Editing an antibody Fv against a bacterial CPCC domain protein

The target was a cysteine-rich CPCC domain-containing protein from bacteria, possibly just one domain of it. Its site combined short strands with loops, offering exposed aromatic side chains, a glycine-rich stretch, several acidic residues and arginines near the C-terminus. None of these binders was made or assayed, so every structure and binding effect here is a computed prediction.

Target sequence: MCPCCCEFSLGEIAAYEICEICGWEDDGQDGQHADEVWGGPNGDYSLTEARENFNKYKTMYRSTDRRFKNDQN

Starting Fv: VH: EVQLVQSGGGLVQPGRSLRLSCTASGFTYSGPPMSWVRQAPGKGLEWVGFIANKHLGGTTEYAASVKGRFTISRDDSKSIAYLQMNSLKTEDTAVYYCTREDEAIYYWGQGTLVTVSS VL: DVVMTQSPLSLPVTPGEPASISCRSSQSLRVRFRFYTLDWYLQKPGQSPQLLIYLASERASGVPDRFSGSGSGTDFTLKISRVEAEDVGVYYCMQYETSLPLTFGPGTKVDIK

Predicted starting complex, target first:
Amino acid sequence: MCPCCCEFSLGEIAAYEICEICGWEDDGQDGQHADEVWGGPNGDYSLTEARENFNKYKTMYRSTDRRFKNDQN
Amino acid sequence: EVQLVQSGGGLVQPGRSLRLSCTASGFTYSGPPMSWVRQAPGKGLEWVGFIANKHLGGTTEYAASVKGRFTISRDDSKSIAYLQMNSLKTEDTAVYYCTREDEAIYYWGQGTLVTVSS
Amino acid sequence: DVVMTQSPLSLPVTPGEPASISCRSSQSLRVRFRFYTLDWYLQKPGQSPQLLIYLASERASGVPDRFSGSGSGTDFTLKISRVEAEDVGVYYCMQYETSLPLTFGPGTKVDIK
């Protein structure tokens, strides 16, 4: 289950898979560490911010992020 | 200043071992995933392997050409990643780069030459 | 493994003129939210590689706007709108996060003629 959107979109947890529902790359960050920014594949996003964005926009990304438009091929 | 500084390397005979080090400094975030990439003289770039972020307990992946011989590890208290190279072969001769991800592989060390020769 | 090819392998250029480098992958690099997991690197003589473009079309921080990336599926292009002397080096495409191992193209050597 993706830690950002809670959808069953990942084949293996904590394996750096990219969630096709919200865009989060699962680096193993969990609720206990949700407010931290770990860097790496998710850049300067914390899991908390990613979750807030998903609730607002149905994507982990800020409205200023190019990936925000979401469905591009 | 954000940088990756490498050490180790040198000339070794086939079958011997060598350990490379990669020290990170100036980074905002601690412990992201790190990779090693190598380049044989006059050749292109080849991924060697990676180690996951500090929270995932040392999870690693390797290219088939080095699996079983090379080991990547990290010591996050010192901000160092290691590449332990065992059973070295002449085809392992290359410049070895450590790398670090920030959404993409932005950061590269200066490279360390390893020469494996009789 | 995803096989990456590039053309041309050698590209002599005149400063001020455009240049174009092609990269092709053996399978689609499409990833939702990430567009295409195709990066471009420049290795200048005597230096480590440096990231130019990620996600097929995003310029890395500090990269001049004369560099642009495009493409989709299996076919990608790096363009330099006006080549400068400092652009000399070897350009590599790389597939990232589509499957392990990460794989690079063979490189395109850009030289001033």

H: and L: mark the binder's heavy and light chains, and residues without a prefix belong to the target. Numbering is sequential along each chain. Each mutant was built on and compared with the parent, meaning the best design up to that point.

In the starting model, the heavy chain gathered around Y16, W38 and the G39-G40-P41 stretch, with H:E103 forming a salt bridge to R67. CDR-L1 covered I18 through G23, and CDR-L2 met R66.

The first mutant combined H:H55S with L:E58G, and the prediction was that the pair hurt binding badly. In CDR-H2, H:H55 had rested against W38 and hydrogen-bonded to it, while L:E58 in CDR-L2 had made a salt bridge with R66. The mutant could not be placed reliably on the target. Serine offers little surface to an indole ring and glycine cannot pair with arginine, so either loss could have contributed. The parent stayed.

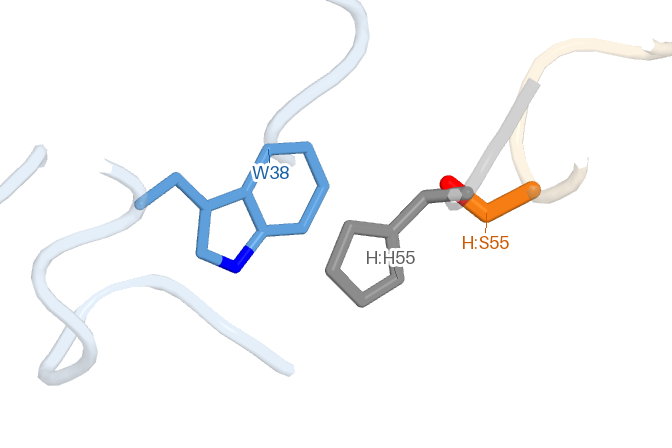
H:H55S beside W38, with the mutant overlaid on the parent's pose; old side chains are gray, new ones orange and target residues blue. Each close-up shows one of several predicted models, with close polar atoms joined by dashes; the text goes by what most predictions agree on, which may be fewer bonds.

According to the structural model, L:L55G with L:E58Y left binding about where it was. In CDR-L2, L:L55 had only grazed R67, and glycine made no lasting contact. The tyrosine gave up the salt bridge but still lay against R66 and added a hydrogen bond to N70. The pose shifted, with L:R32 taking over from L:F33 at I21 and C22. The salt bridge therefore looked replaceable in this setting, though the edits were not kept.

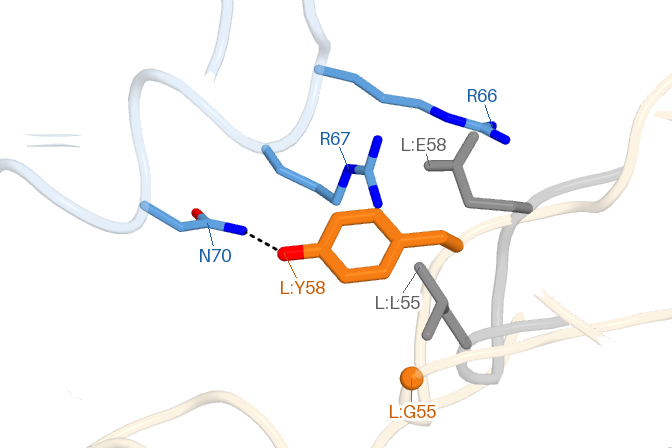
L:E58Y and L:L55G with R66, R67 and N70.

Following L:S57R, the complex was predicted to be about equally stable. This CDR-L2 serine had hydrogen-bonded to R66, whereas arginine, a poor partner for another positive charge, found no regular contact. L:R34 also let go of I18 and the G23 backbone. Apparently these interactions carried little weight, and the parent was unchanged.

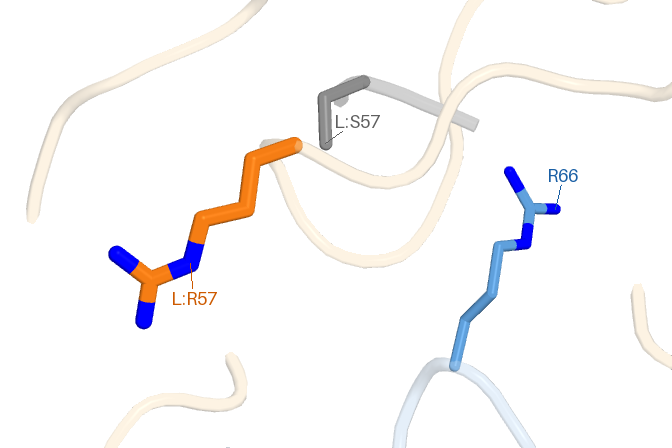
L:S57R near R66.

In terms of predicted binding, H:Y29R was a long step backward from the parent. The CDR-H1 tyrosine had nestled against V37, W38, G39 and D44, and with arginine no dependable binding mode emerged. Although arginine might in principle pair with D44, a flexible charged chain probably could not replace a flat ring on this surface. The edit was dropped.

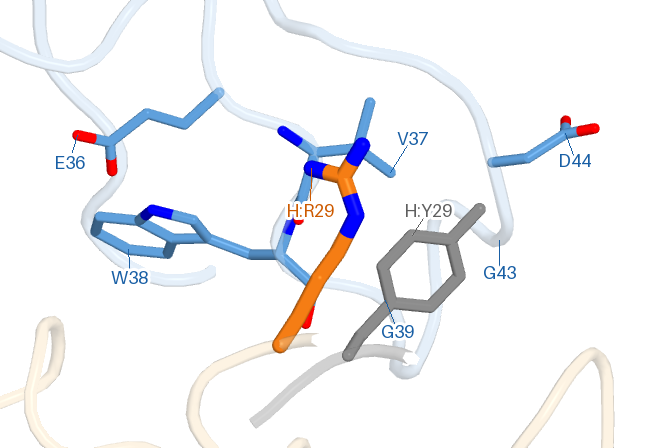
H:Y29R overlaid on the parent's pose, with E36, V37, W38, G39, G43 and D44.

The double edit L:F33Y and L:L100R boosted predicted affinity greatly. In CDR-L1, the phenylalanine had covered E20 through G23 and Y61, while the tyrosine lay against D71 instead. In CDR-L3, the leucine had made no consistent contact, and the arginine just reached Y16 and E25. A hydroxyl may suit polar surroundings, and a positive charge may suit an acidic target, but these modest contacts did not explain so large a gain, especially as H:E101 and L:R34 lost some of theirs. Neither edit was tried alone. Both went into the new parent.

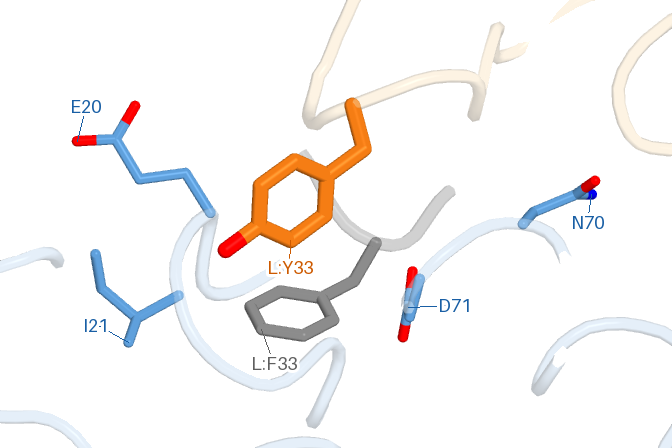
L:F33Y with E20, I21, N70 and D71, the old binder overlaid on the new pose.

H:P32Y seemed, from the modelling, to hurt binding severely. The CDR-H1 proline had just brushed G40, and the mutant had no trustworthy placement on the target. Proline is compact and restricts its backbone, so tyrosine may have crowded the interface or changed the loop that carries H:Y29. The proline stayed.

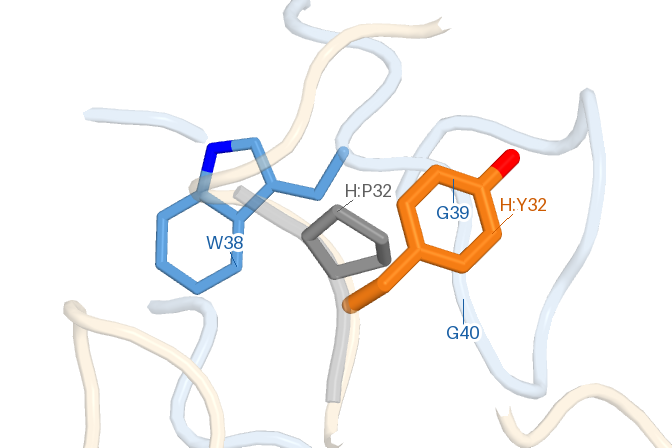
H:P32Y with W38, G39 and G40.

The structural model had H:L56H decreasing binding sharply. This CDR-H2 leucine had leaned on Y16, and the histidine version yielded no convincing complex. A nonpolar side chain probably suited the tyrosine ring better than a polar imidazole that needs hydrogen-bond partners. This edit was discarded too.

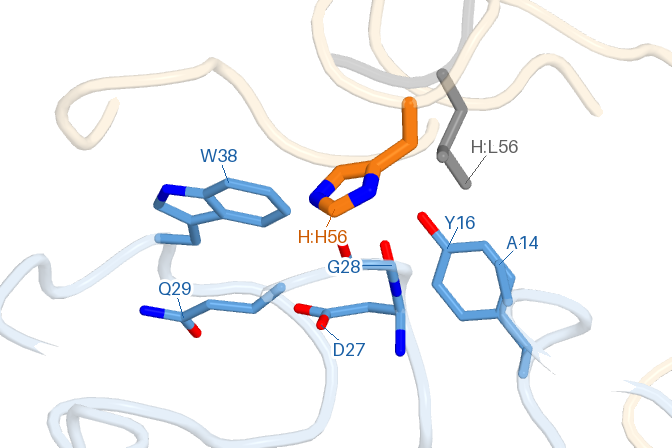
H:L56H overlaid on the parent's pose, with A14, Y16, D27, G28, Q29 and W38.

After H:N53D and H:L56S together, the complex was predicted to be much less stable. H:N53, also in CDR-H2, had hydrogen-bonded to Y16 and the D27 backbone while touching W38. The mutant's position was too uncertain to read new contacts from. Aspartate lacks the amide's donor group and would bring negative charge toward D27, while serine would strip nonpolar cover from Y16. The blame could not be divided, and neither edit was retained.

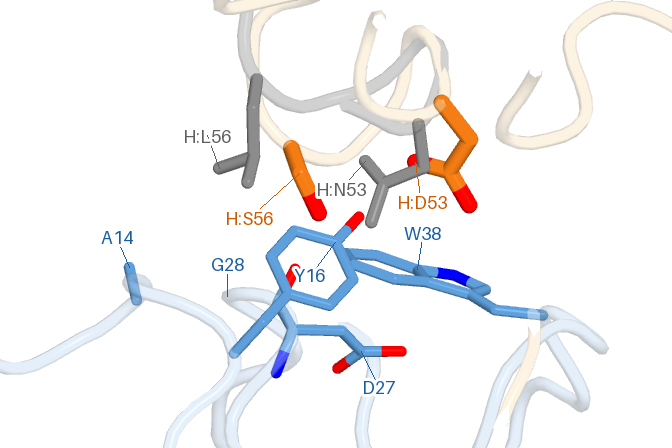
H:N53D and H:L56S overlaid on the parent's pose, with A14, Y16, D27, G28 and W38.

For predicted binding, H:E101K was neither a gain nor a loss. The CDR-H3 glutamate had been only lightly in touch with G40 and P41. Lysine sat against P41 and formed a salt bridge with E25, and small contacts appeared elsewhere, but H:H55 lost its hydrogen bond to W38. These changes may have cancelled, or the new ion pair may have barely repaid the cost of shedding water. The parent kept its glutamate.

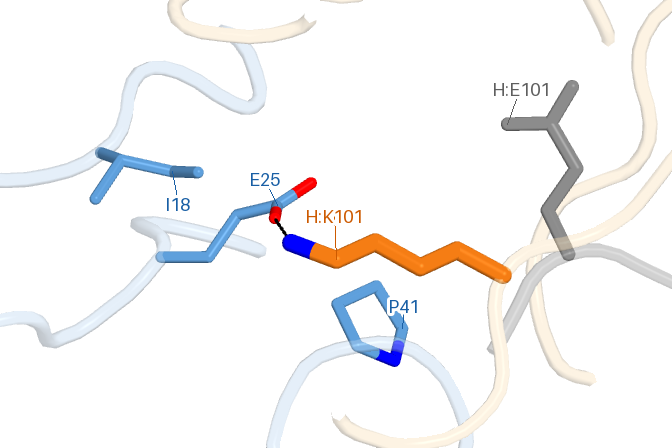
H:E101K with I18, E25 and P41.

The L:P101H edit raised predicted affinity. Neither proline nor histidine at this CDR-L3 position made sustained contact with the target. The gains were elsewhere: H:E101 settled against G40, H:E103 against R67, and L:R30 hydrogen-bonded to the I18 backbone. Removing proline's constraint may have let the neighboring loops seat better, although the contacts did not establish a mechanism. This mutant became the parent.

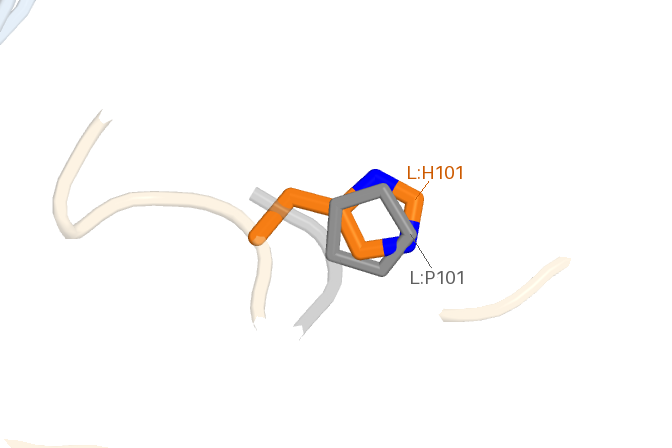
L:P101H, with no target residue close enough to be drawn.

H:P32Y, tried on this new parent, appeared in the prediction to hurt binding heavily. Where proline had skimmed G40, tyrosine pressed against G39 and G40, and the pose moved. H:L56 picked up A14, D27 and G28, but H:Y29 came away from V37 and G39, and H:H55 lost its hydrogen bond to W38. The larger ring apparently won its own contacts at its neighbors' expense, and it was not carried forward.

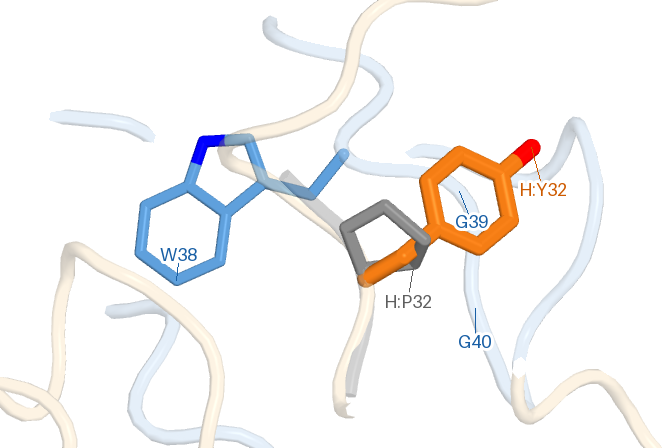
H:P32Y with W38, G39 and G40.

According to the model, H:E101V decreased binding. Valine kept the glutamate's contacts with G40 and P41 and removed a like-charge pairing with E25, which sounds favorable. However, although H:P32 and H:E103 gained contacts, L:R30 and L:R32 lost their hold on I18. Since lysine had been tolerated earlier, this position may prefer a long polar side chain of either charge to a short, branched, nonpolar one. The glutamate remained.

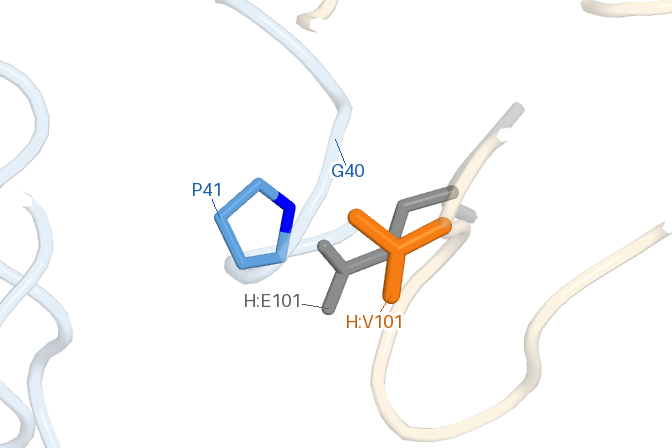
H:E101V with G40 and P41.

With H:Y29M, the modelled complex was far less stable. Methionine held none of the tyrosine's contacts with V37, W38, G39 and D44. H:H55 lost its hydrogen bond to W38 and H:E101 left G40, while H:L56 gained A14, D27 and G28. Together with the arginine result, this suggested that the site wanted the broad, rigid ring, and that hydrophobicity alone was insufficient. The parent stood.

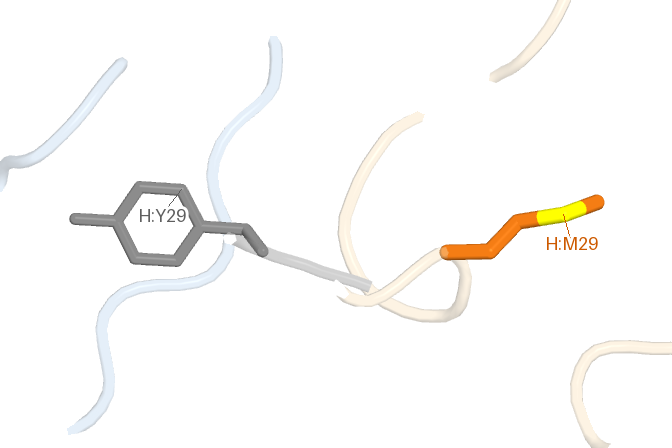
H:Y29M with the old binder overlaid on the new pose and no target residue close enough to be drawn.

In predicted binding, L:T98S came out level with the parent. The CDR-L3 threonine had touched Y16 and E17, and serine, lacking the methyl group, kept only Y16. CDR-L1 traded contacts, with L:R30 and L:R32 leaving I18, L:V31 moving onto it and L:R32 hydrogen-bonding to the C19 backbone. The methyl seemed dispensable, but the edit was not adopted.

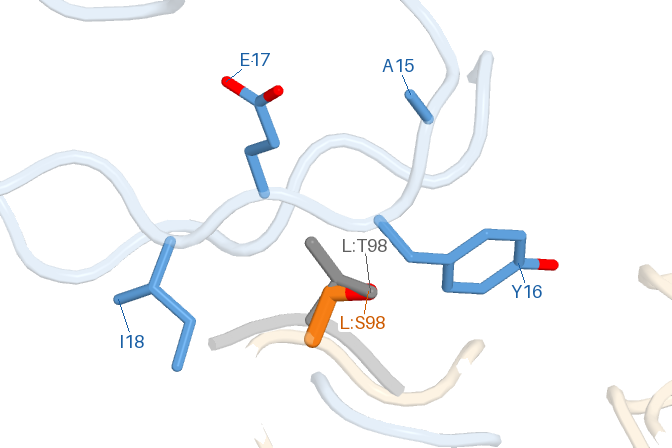
L:T98S with A15, Y16, E17 and I18.

Combining H:P32Y with L:T98S compromised predicted affinity severely. The serine this time kept E17 rather than Y16. The tyrosine again lay on G39 and G40, with the same losses at H:Y29 and H:H55 as before. Because L:T98S alone had been neutral and H:P32Y alone very damaging on this parent, the tyrosine was the likely cause. The parent was retained.

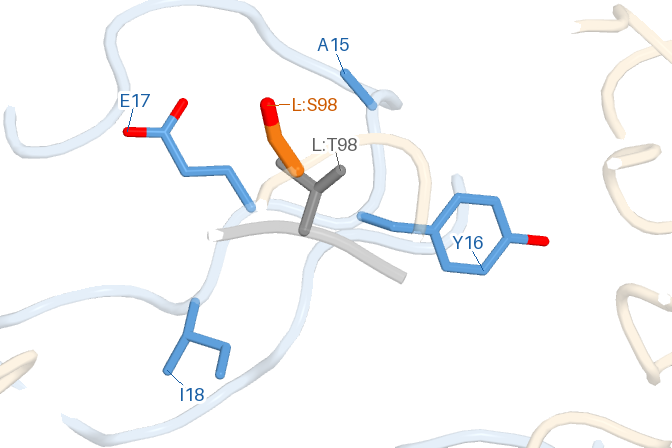
L:T98S with A15, Y16, E17 and I18.

The best design overall carried L:F33Y, L:L100R and L:P101H. It was predicted to bind far better than the start, with a confidently modelled interface.

Final Fv: VH: EVQLVQSGGGLVQPGRSLRLSCTASGFTYSGPPMSWVRQAPGKGLEWVGFIANKHLGGTTEYAASVKGRFTISRDDSKSIAYLQMNSLKTEDTAVYYCTREDEAIYYWGQGTLVTVSS VL: DVVMTQSPLSLPVTPGEPASISCRSSQSLRVRYRFYTLDWYLQKPGQSPQLLIYLASERASGVPDRFSGSGSGTDFTLKISRVEAEDVGVYYCMQYETSRHLTFGPGTKVDIK

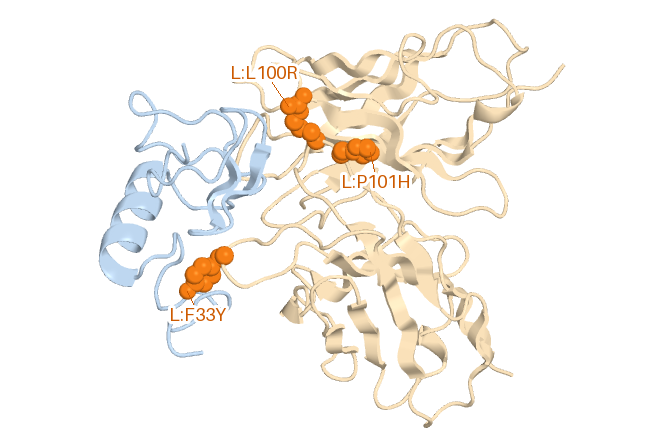
The whole final complex, with the target pale blue, the binder pale orange and side chains that differ from the start as orange spheres.

The heavy chain kept most of its original contacts, while the light chain's had rearranged. L:Y33 now lay against C22, T59, Y61 and K69, with hydrogen bonds to the E20 and K69 backbones. L:R32 formed a salt bridge with E25, L:S99 hydrogen-bonded to the same residue, and L:R100 rested on A15 and Y16.

For this target, the predictions favored a closely fitted heavy chain around Y16 and the V37 to P41 loop: an aromatic ring at H:Y29, compact proline at H:P32 and a nonpolar side chain at H:L56. The amide of H:N53 and the ring of H:H55 also looked worth preserving, though each was changed only in a pair. On the light chain, they favored L:Y33 and L:R100 together, plus histidine in place of proline at L:101. The CDR-L2 contacts near R66 and the methyl of L:T98 were more negotiable, and H:101 accepted either glutamate or lysine. The changes to avoid were flexible chains at H:29, bulk at H:32, polar replacements at H:56 and valine at H:101.